Residue replacements in a nanobody designed against an anti-sigma factor antagonist

The target is an anti-sigma factor antagonist from a Thermoleophilaceae bacterium. The site lies toward its C-terminus, where charged helical surfaces adjoin a strand and loops rich in alanine, valine and proline.

Target sequence: MADGGMVGLEIEERDEVVIARLTGELDIAEATFTGEAIAAAVSTARLGLVVDCSKLEFIDSSGIAMLFSLARRLASRRQSMRVAADPEGPVARVLEIVEFERAAPVVAEPEAAITDIQSPPA

Starting nanobody sequence: QVQLVESGGGLVQAGGSLRLSCAASGIRFSASRMAWYRQDPGKQRALVARINGLGITRYDDSVKGRFTISRDNAKNTVHLQMNSLKPEDTAVYYCNAYDNYDREDYWGQGTQVTVSS

Predicted structure:
Amino acid sequence: MADGGMVGLEIEERDEVVIARLTGELDIAEATFTGEAIAAAVSTARLGLVVDCSKLEFIDSSGIAMLFSLARRLASRRQSMRVAADPEGPVARVLEIVEFERAAPVVAEPEAAITDIQSPPA
Amino acid sequence: QVQLVESGGGLVQAGGSLRLSCAASGIRFSASRMAWYRQDPGKQRALVARINGLGITRYDDSVKGRFTISRDNAKNTVHLQMNSLKPEDTAVYYCNAYDNYDREDYWGQGTQVTVSS
């Protein structure tokens, strides 16, 4: 039942934006499955995706690769992607090291990310 | 259009301090990754310091403890506080911004820093 590598995934939709909320630890054991579940939830008709990592306690290179894969997939479909992360948390440090912002914006607040995707460019 | 305008460079004696500033316009500044690079004659630009949209910083080992990068999202500016300057810090310093909306790197025109012994 319980294990130390378990990731939680909660998917929500708000007005054409899919929000994937991650908790626990995202590593090689679950990265591929988690990424496939998120990708399946984001149909091509959606505006975009917010991956909320603000409560995620751990991410390794497999989880990072999964996030890059999602970003590439959405970019090829001209859909927006944002990642939310707690600036004081360990995931934000990893995202900075790999410069994930080159693939998709990284923001502190998931609600702001949703609003940003829903707002048309000026 | 995107503009990055550096200021604050100049001539200073070793051991002194300078504060470089970069005013940005035409980008989503608060979400942008900002950086300072330096260029020595005949060499490619090298990273000195960077700061991302979450405010997380990274420094080249040669400047760690002496230089501090910071950003002011209300004024769309990024700064580099340069303390304990050495002659080897002499270079042209460039402000750099990566705007993930455009997926483009933008560069300022550069500001000369010269540290005399």

All structures and binding effects described here are predicted by computation, not measured. Numbering is sequential along each chain. Replacements are always in the nanobody and are made in the template, the best design so far.

1. The p.Arg33Ala/p.Tyr101Glu mutant should bind the target about as well as the template. In CDR1, Ala33 stays against target Glu101 but gives up both a salt bridge to target Glu99 and a like-charge approach to target Arg102. In CDR3, the new glutamate pairs with target Arg82, where tyrosine has no stable partner. Gains and losses may cancel, and the template is retained.

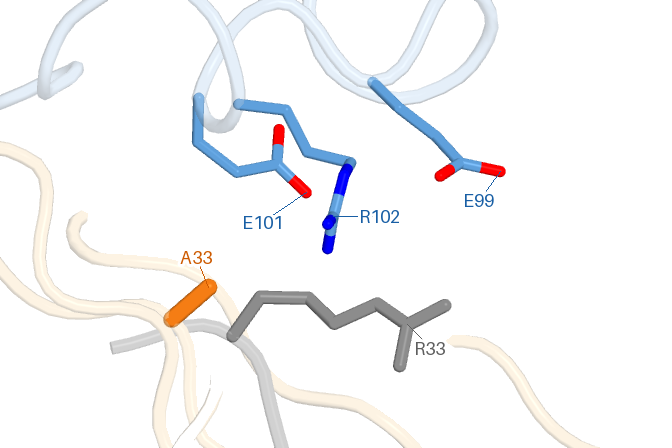
Replacement p.Arg33Ala (old side chain gray, new orange) with target Glu99, Glu101 and Arg102 (blue). The close-ups each come from a single predicted structure, whose polar contacts are dashed; some don't hold up in repeat predictions, and the text doesn't count them.

2. Judged against the template, p.Arg103Trp/p.Asp105Asn confers greatly diminished predicted binding. In the template's CDR3, Asp105 forms a salt bridge with target Arg102, while Arg103 grazes target Ala75, Arg102 and Ala103. The variant cannot be placed reliably on the target, so lost charge pairing and added bulk remain only possible causes.

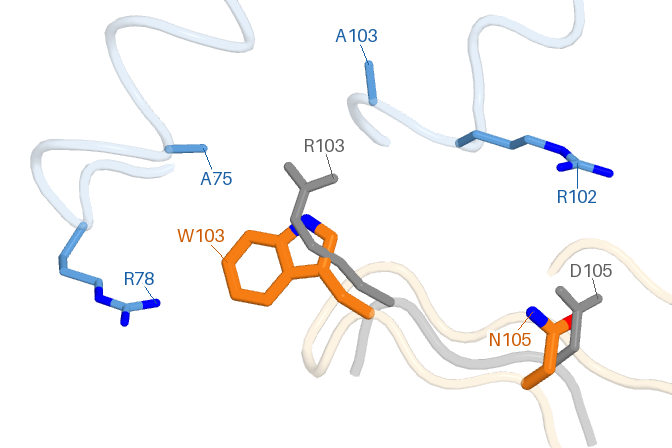
Replacements p.Arg103Trp and p.Asp105Asn with target Ala75, Arg102 and Ala103.

3. When p.Arg28Lys and p.Tyr98Arg are introduced into the template, predicted binding declines sharply. Originally, CDR1 Arg28 pairs with target Asp116 near target Arg82, and CDR3 Tyr98 rests against target Arg102 and hydrogen-bonds to its backbone. No dependable complex emerges, but an arginine at position 98 could repel target Arg102.

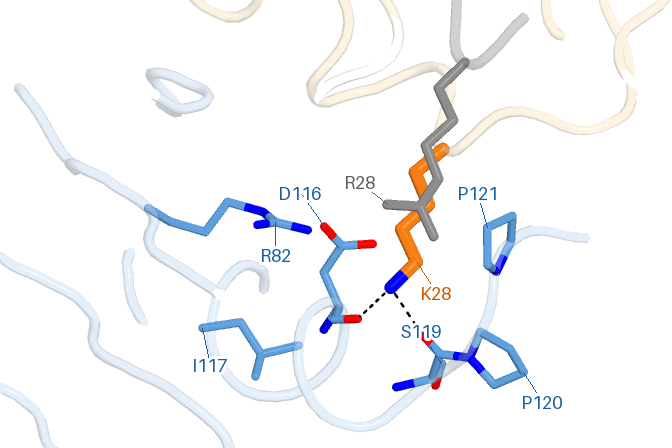
Replacement p.Arg28Lys with target Arg82 and Asp116.

4. The p.Tyr101Glu/p.Asp105Glu mutant should bind the target less avidly than the template. Nanobody Glu105 preserves the salt bridge to target Arg102, and nanobody Glu101 adds one to target Arg82. These apparently favorable contacts do not explain the decline.

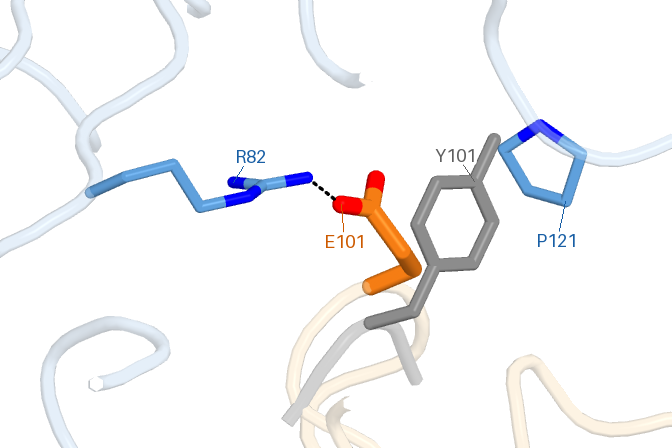
Replacement p.Tyr101Glu with target Arg82 and Pro121.

5. Judged against the template, p.Tyr101Glu alone confers diminished predicted binding, despite a new salt bridge to target Arg82 and a hydrogen bond to target Ser80. The cost of desolvating a carboxylate may outweigh these bonds. This replacement could account for variant 4, and it suggests that p.Arg33Ala compensates in variant 1.

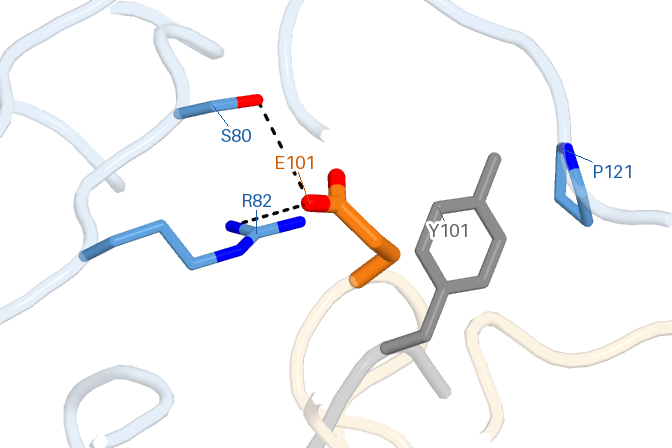
Replacement p.Tyr101Glu with target Ser80 and Arg82.

6. When p.Asn52Lys is introduced into the template, modelled binding falls steeply. Asn52 of CDR2 lies in light contact with target Glu96 and Glu101, yet lysine yields no credible binding arrangement despite its complementary charge. The position may lack room for a long side chain.

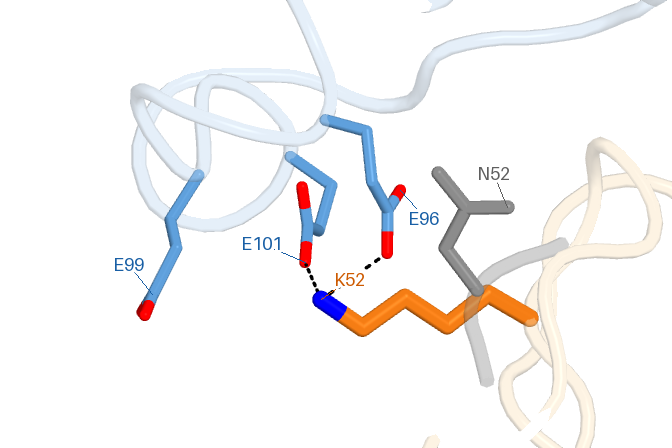
Replacement p.Asn52Lys with target Glu96, Glu99 and Glu101.

7. The p.Leu54Phe/p.Tyr98Glu/p.Arg103Gln mutant should bind far less avidly than the template. It enlarges the CDR2 leucine lying against target Val106, Val107 and Ala108, removes the ring beside target Arg102, and neutralizes a peripheral arginine. Its bound geometry is uncertain, and no single replacement can be blamed.

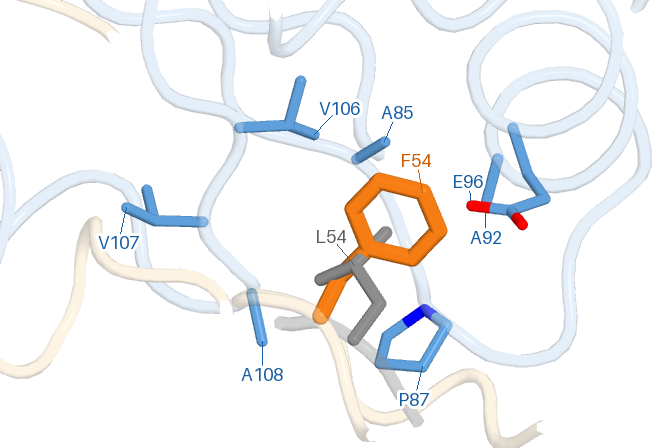
Replacement p.Leu54Phe with target Val106, Val107 and Ala108.

8. Judged against the template, p.Asn100Ser confers improved predicted binding. This CDR3 serine keeps the asparagine's contact with target Pro105 and adds a hydrogen bond to the backbone of target Glu101, probably because its short side chain fits close to the main chain. Nanobody Tyr98 and Arg28 also gain contact with target Glu101 and Pro121, respectively. The variant becomes the template.

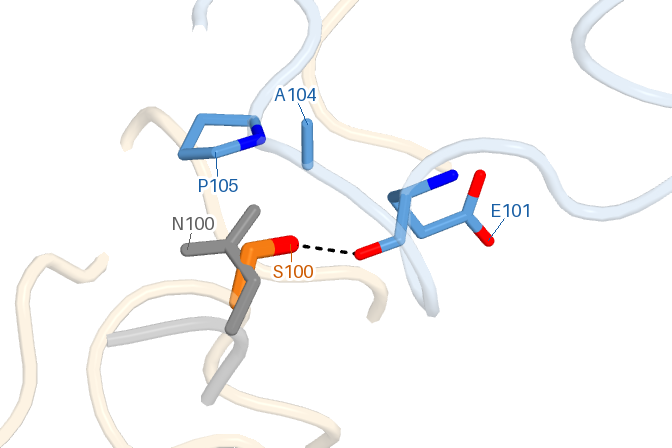
Replacement p.Asn100Ser with target Glu101, Ala104 and Pro105.

9. When p.Ser100Leu and p.Arg103Phe are introduced, predicted binding declines greatly. Leu100 spreads across target Glu101, Arg102, Ala104 and Pro105 but cannot make the serine's hydrogen bond. Phe103 only brushes the surface, forfeiting the bond that Arg103 makes in this template to the backbone of target Ala103. Added hydrophobic surface appears a poor substitute for these polar contacts.

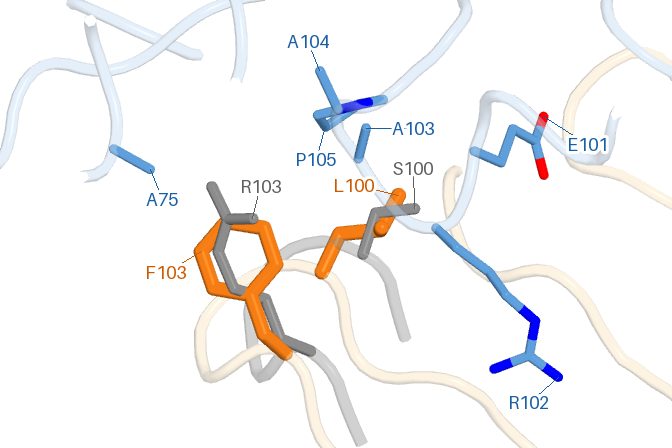
Replacements p.Ser100Leu and p.Arg103Phe with target Glu101, Ala103 and Pro105.

10. The p.Tyr101Glu mutant should bind less avidly than the current template. Here nanobody Tyr101 lies against target Arg82, Pro105, Asp116 and Pro121 and hydrogen-bonds to that aspartate. Glutamate trades these contacts for bonds to target Ser80 and Arg82, and nanobody Ser100 loses its bond to the target backbone. The ring's broad coverage seems more valuable than a charge pair.

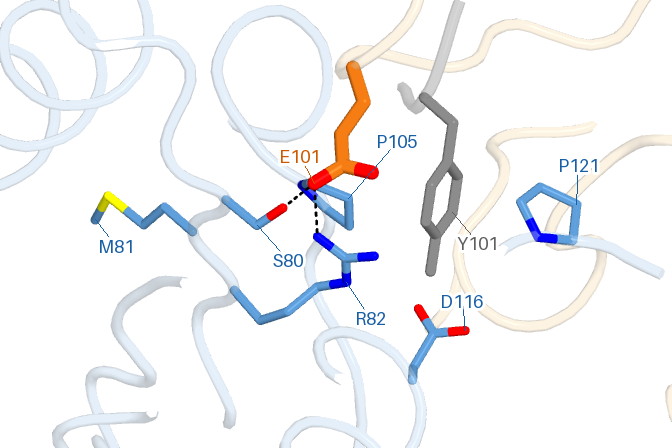
Replacement p.Tyr101Glu with target Ser80, Arg82, Pro105 and Asp116.

11. Judged against the template, p.Tyr101Trp confers diminished computed binding. Tryptophan touches target Arg82, Pro120 and Pro121 but loses target Pro105 and the hydrogen bond to target Asp116. Aromatic character alone therefore appears insufficient, and tyrosine's shape and hydroxyl probably matter.

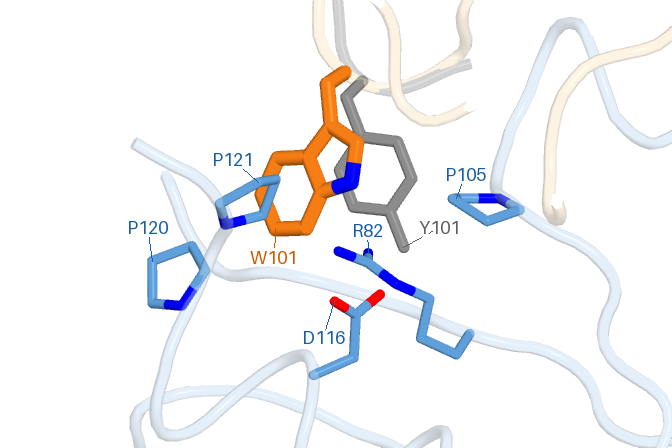
Replacement p.Tyr101Trp with target Arg82, Asp116, Pro120 and Pro121.

12. When p.Asp105Gln is introduced into the template, predicted binding declines. The salt bridge to target Arg102 disappears, and the neutral glutamine finds no lasting partner. This isolated change supports a role for negative charge at nanobody position 105.

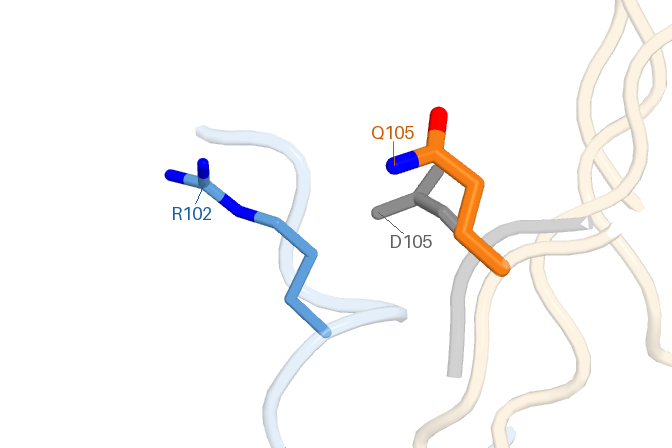
Replacement p.Asp105Gln with target Arg102.

13. The p.Tyr98Ser/p.Tyr101His mutant should bind much less avidly than the template. Ser98 touches and hydrogen-bonds to target Arg102 but no longer reaches target Glu101, while His101 retains none of the tyrosine's contacts. Nanobody Ser100 also loses its hydrogen bond, and nanobody Arg28 its salt bridge. Shrinking both side chains plausibly leaves CDR3 poorly seated.

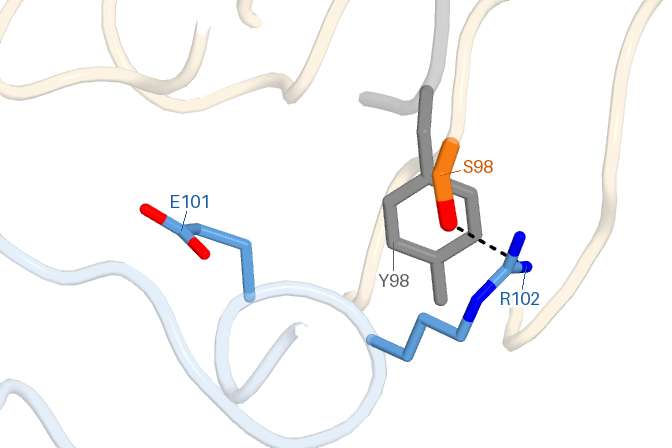
Replacement p.Tyr98Ser with target Glu101 and Arg102.

14. Judged against the template, p.Leu54Trp confers greatly diminished predicted binding. Leucine occupies a nonpolar patch formed by target Pro87, Ala92, Val106, Val107 and Ala108. Tryptophan loses the last of these, and nanobody Arg33 and Arg58 lose close packing with target Glu101 and Glu96, respectively. The indole may be too large to fit without disturbing its neighbors.

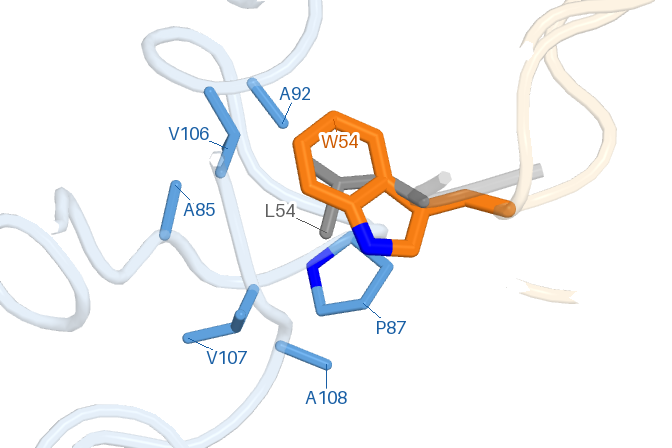
Replacement p.Leu54Trp with target Pro87, Ala92, Val106 and Ala108.

15. When p.Gly53Ser and p.Ile56Val are introduced into CDR2, predicted binding improves. Ser53 hydrogen-bonds to the backbone of target Val106, where glycine makes no persistent contact, and Val56 keeps target Ala92 and Glu96 while adding target Arg93. Nanobody Asn52 gains a bond to target Glu101, although some contacts lapse, including the salt bridge of nanobody Arg28. The new hydrogen bonds may underlie the gain, but neither replacement is tested alone. Both enter the template.

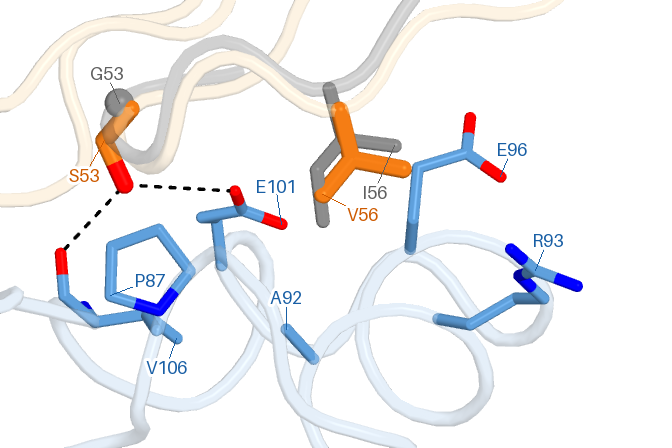
Replacements p.Ile56Val and p.Gly53Ser with target Ala92, Arg93, Glu96 and Val106.

16. The p.Arg28Tyr/p.Leu54Asn/p.Tyr98Met mutant should bind far less avidly than the template. Tyr28 gains target Asp116 and Pro121, and Met98 lies against target Glu101 as well as Arg102. Asn54 bonds to the backbone of target Ala85 and Val107 but covers less of the nonpolar patch, and nanobody Tyr101 leaves target Arg82 and Pro105. Lost hydrophobic packing is a plausible cause, though the replacements cannot be separated.

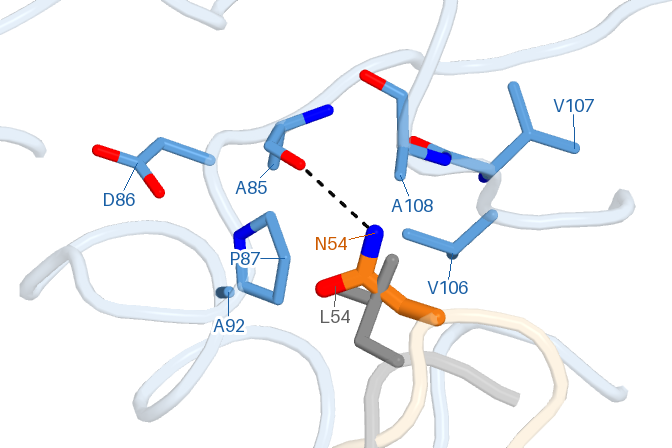
Replacement p.Leu54Asn with target Ala85, Pro87, Val106 and Val107.

17. Judged against the template, p.Arg50Pro/p.Tyr98Phe confers essentially no change in predicted binding. Pro50 in CDR2 abandons salt bridges to target Glu96 and Glu99, but nanobody Arg58 picks up the latter, which may compensate. Phe98 keeps the contact with target Arg102, suggesting a dispensable hydroxyl. Nanobody Asn52 and Ser100 lose their bonds to target Glu101. Neither replacement is carried forward from this variant.

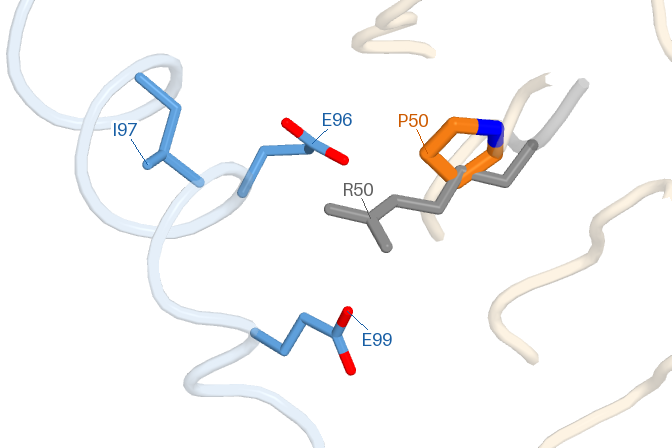
Replacement p.Arg50Pro with target Glu96 and Glu99.

18. When p.Ser53Phe and p.Tyr98Asp are introduced, modelled binding drops sharply, and no trustworthy complex is obtained. Phenylalanine cannot reproduce the serine's bond to target Val106, and aspartate removes the ring lying against target Arg102. Either loss, or crowding at position 53, could be responsible.

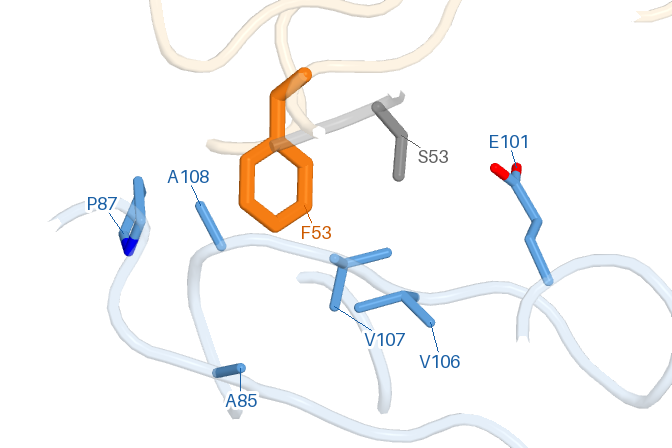
Replacement p.Ser53Phe with target Glu101 and Val106.

19. The p.Arg28Thr/p.Ala31Val/p.Tyr98Phe mutant should bind the target more avidly than the template. In CDR1, Val31 reaches target Pro105, which alanine does not, while position 28 has no stable partner before or after. Phe98 contacts target Glu101 as well as Arg102, and nanobody Tyr101 shifts its packing from target Asp116 to Pro121. Added nonpolar contact may explain the joint gain, and all three replacements are kept.

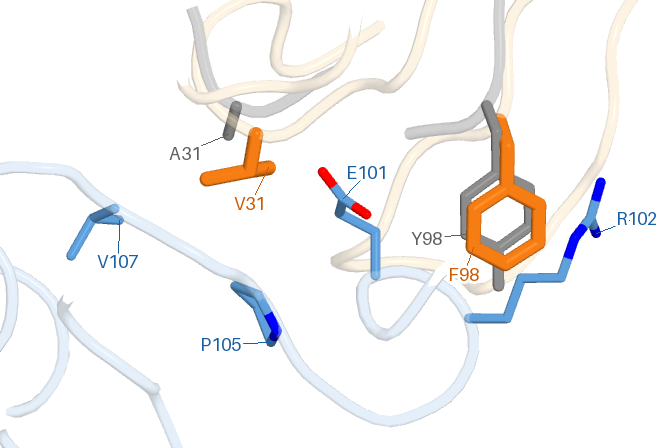
Replacements p.Tyr98Phe and p.Ala31Val with target Glu101, Arg102 and Pro105.

Variant 19 is the best design overall and is predicted to bind far better than the starting nanobody, with a confidently modelled interface. It carries p.Arg28Thr, p.Ala31Val, p.Gly53Ser, p.Ile56Val, p.Tyr98Phe and p.Asn100Ser.

Final nanobody sequence: QVQLVESGGGLVQAGGSLRLSCAASGITFSVSRMAWYRQDPGKQRALVARINSLGVTRYDDSVKGRFTISRDNAKNTVHLQMNSLKPEDTAVYYCNAFDSYDREDYWGQGTQVTVSS

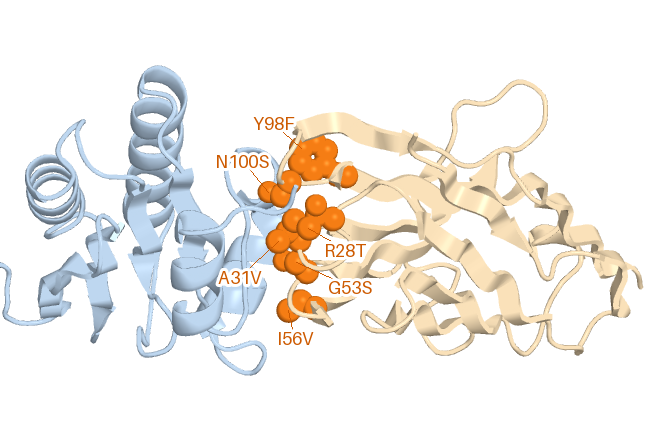
The whole final complex, with the target pale blue, the nanobody pale orange and side chains that differ from the start as orange spheres.

The predictions favor a binder whose CDR2 and CDR3 fit closely along the target from Ala92 to Ala108. Serines at nanobody positions 53 and 100 suit the accessible target backbone at Val106, Glu101 and Ala104. Moderate aliphatic side chains suit the nonpolar surfaces, with Leu54 in the patch around target Val106, Val56 by target Ala92 and Val31 on target Pro105, although the valines and Ser53 are assessed only in combinations. Position 98 favors an aromatic ring against target Arg102, position 101 a tyrosine spanning target Arg82, Pro105 and Asp116, and position 105 an acid paired with target Arg102. Nanobody Arg33, Arg50 and Arg58 complement target Glu96 and Glu99, though either of the first two appears replaceable.

The predictions disfavor lysine at nanobody position 52, tryptophan at 54, glutamate or tryptophan at 101 and loss of charge at 105. Combined replacements also argue against bulk at 53 or 100, a polar residue at 54 and small or charged residues at 98. On this surface, a new salt bridge or a larger side chain is not expected to help when it displaces a close-fitting contact.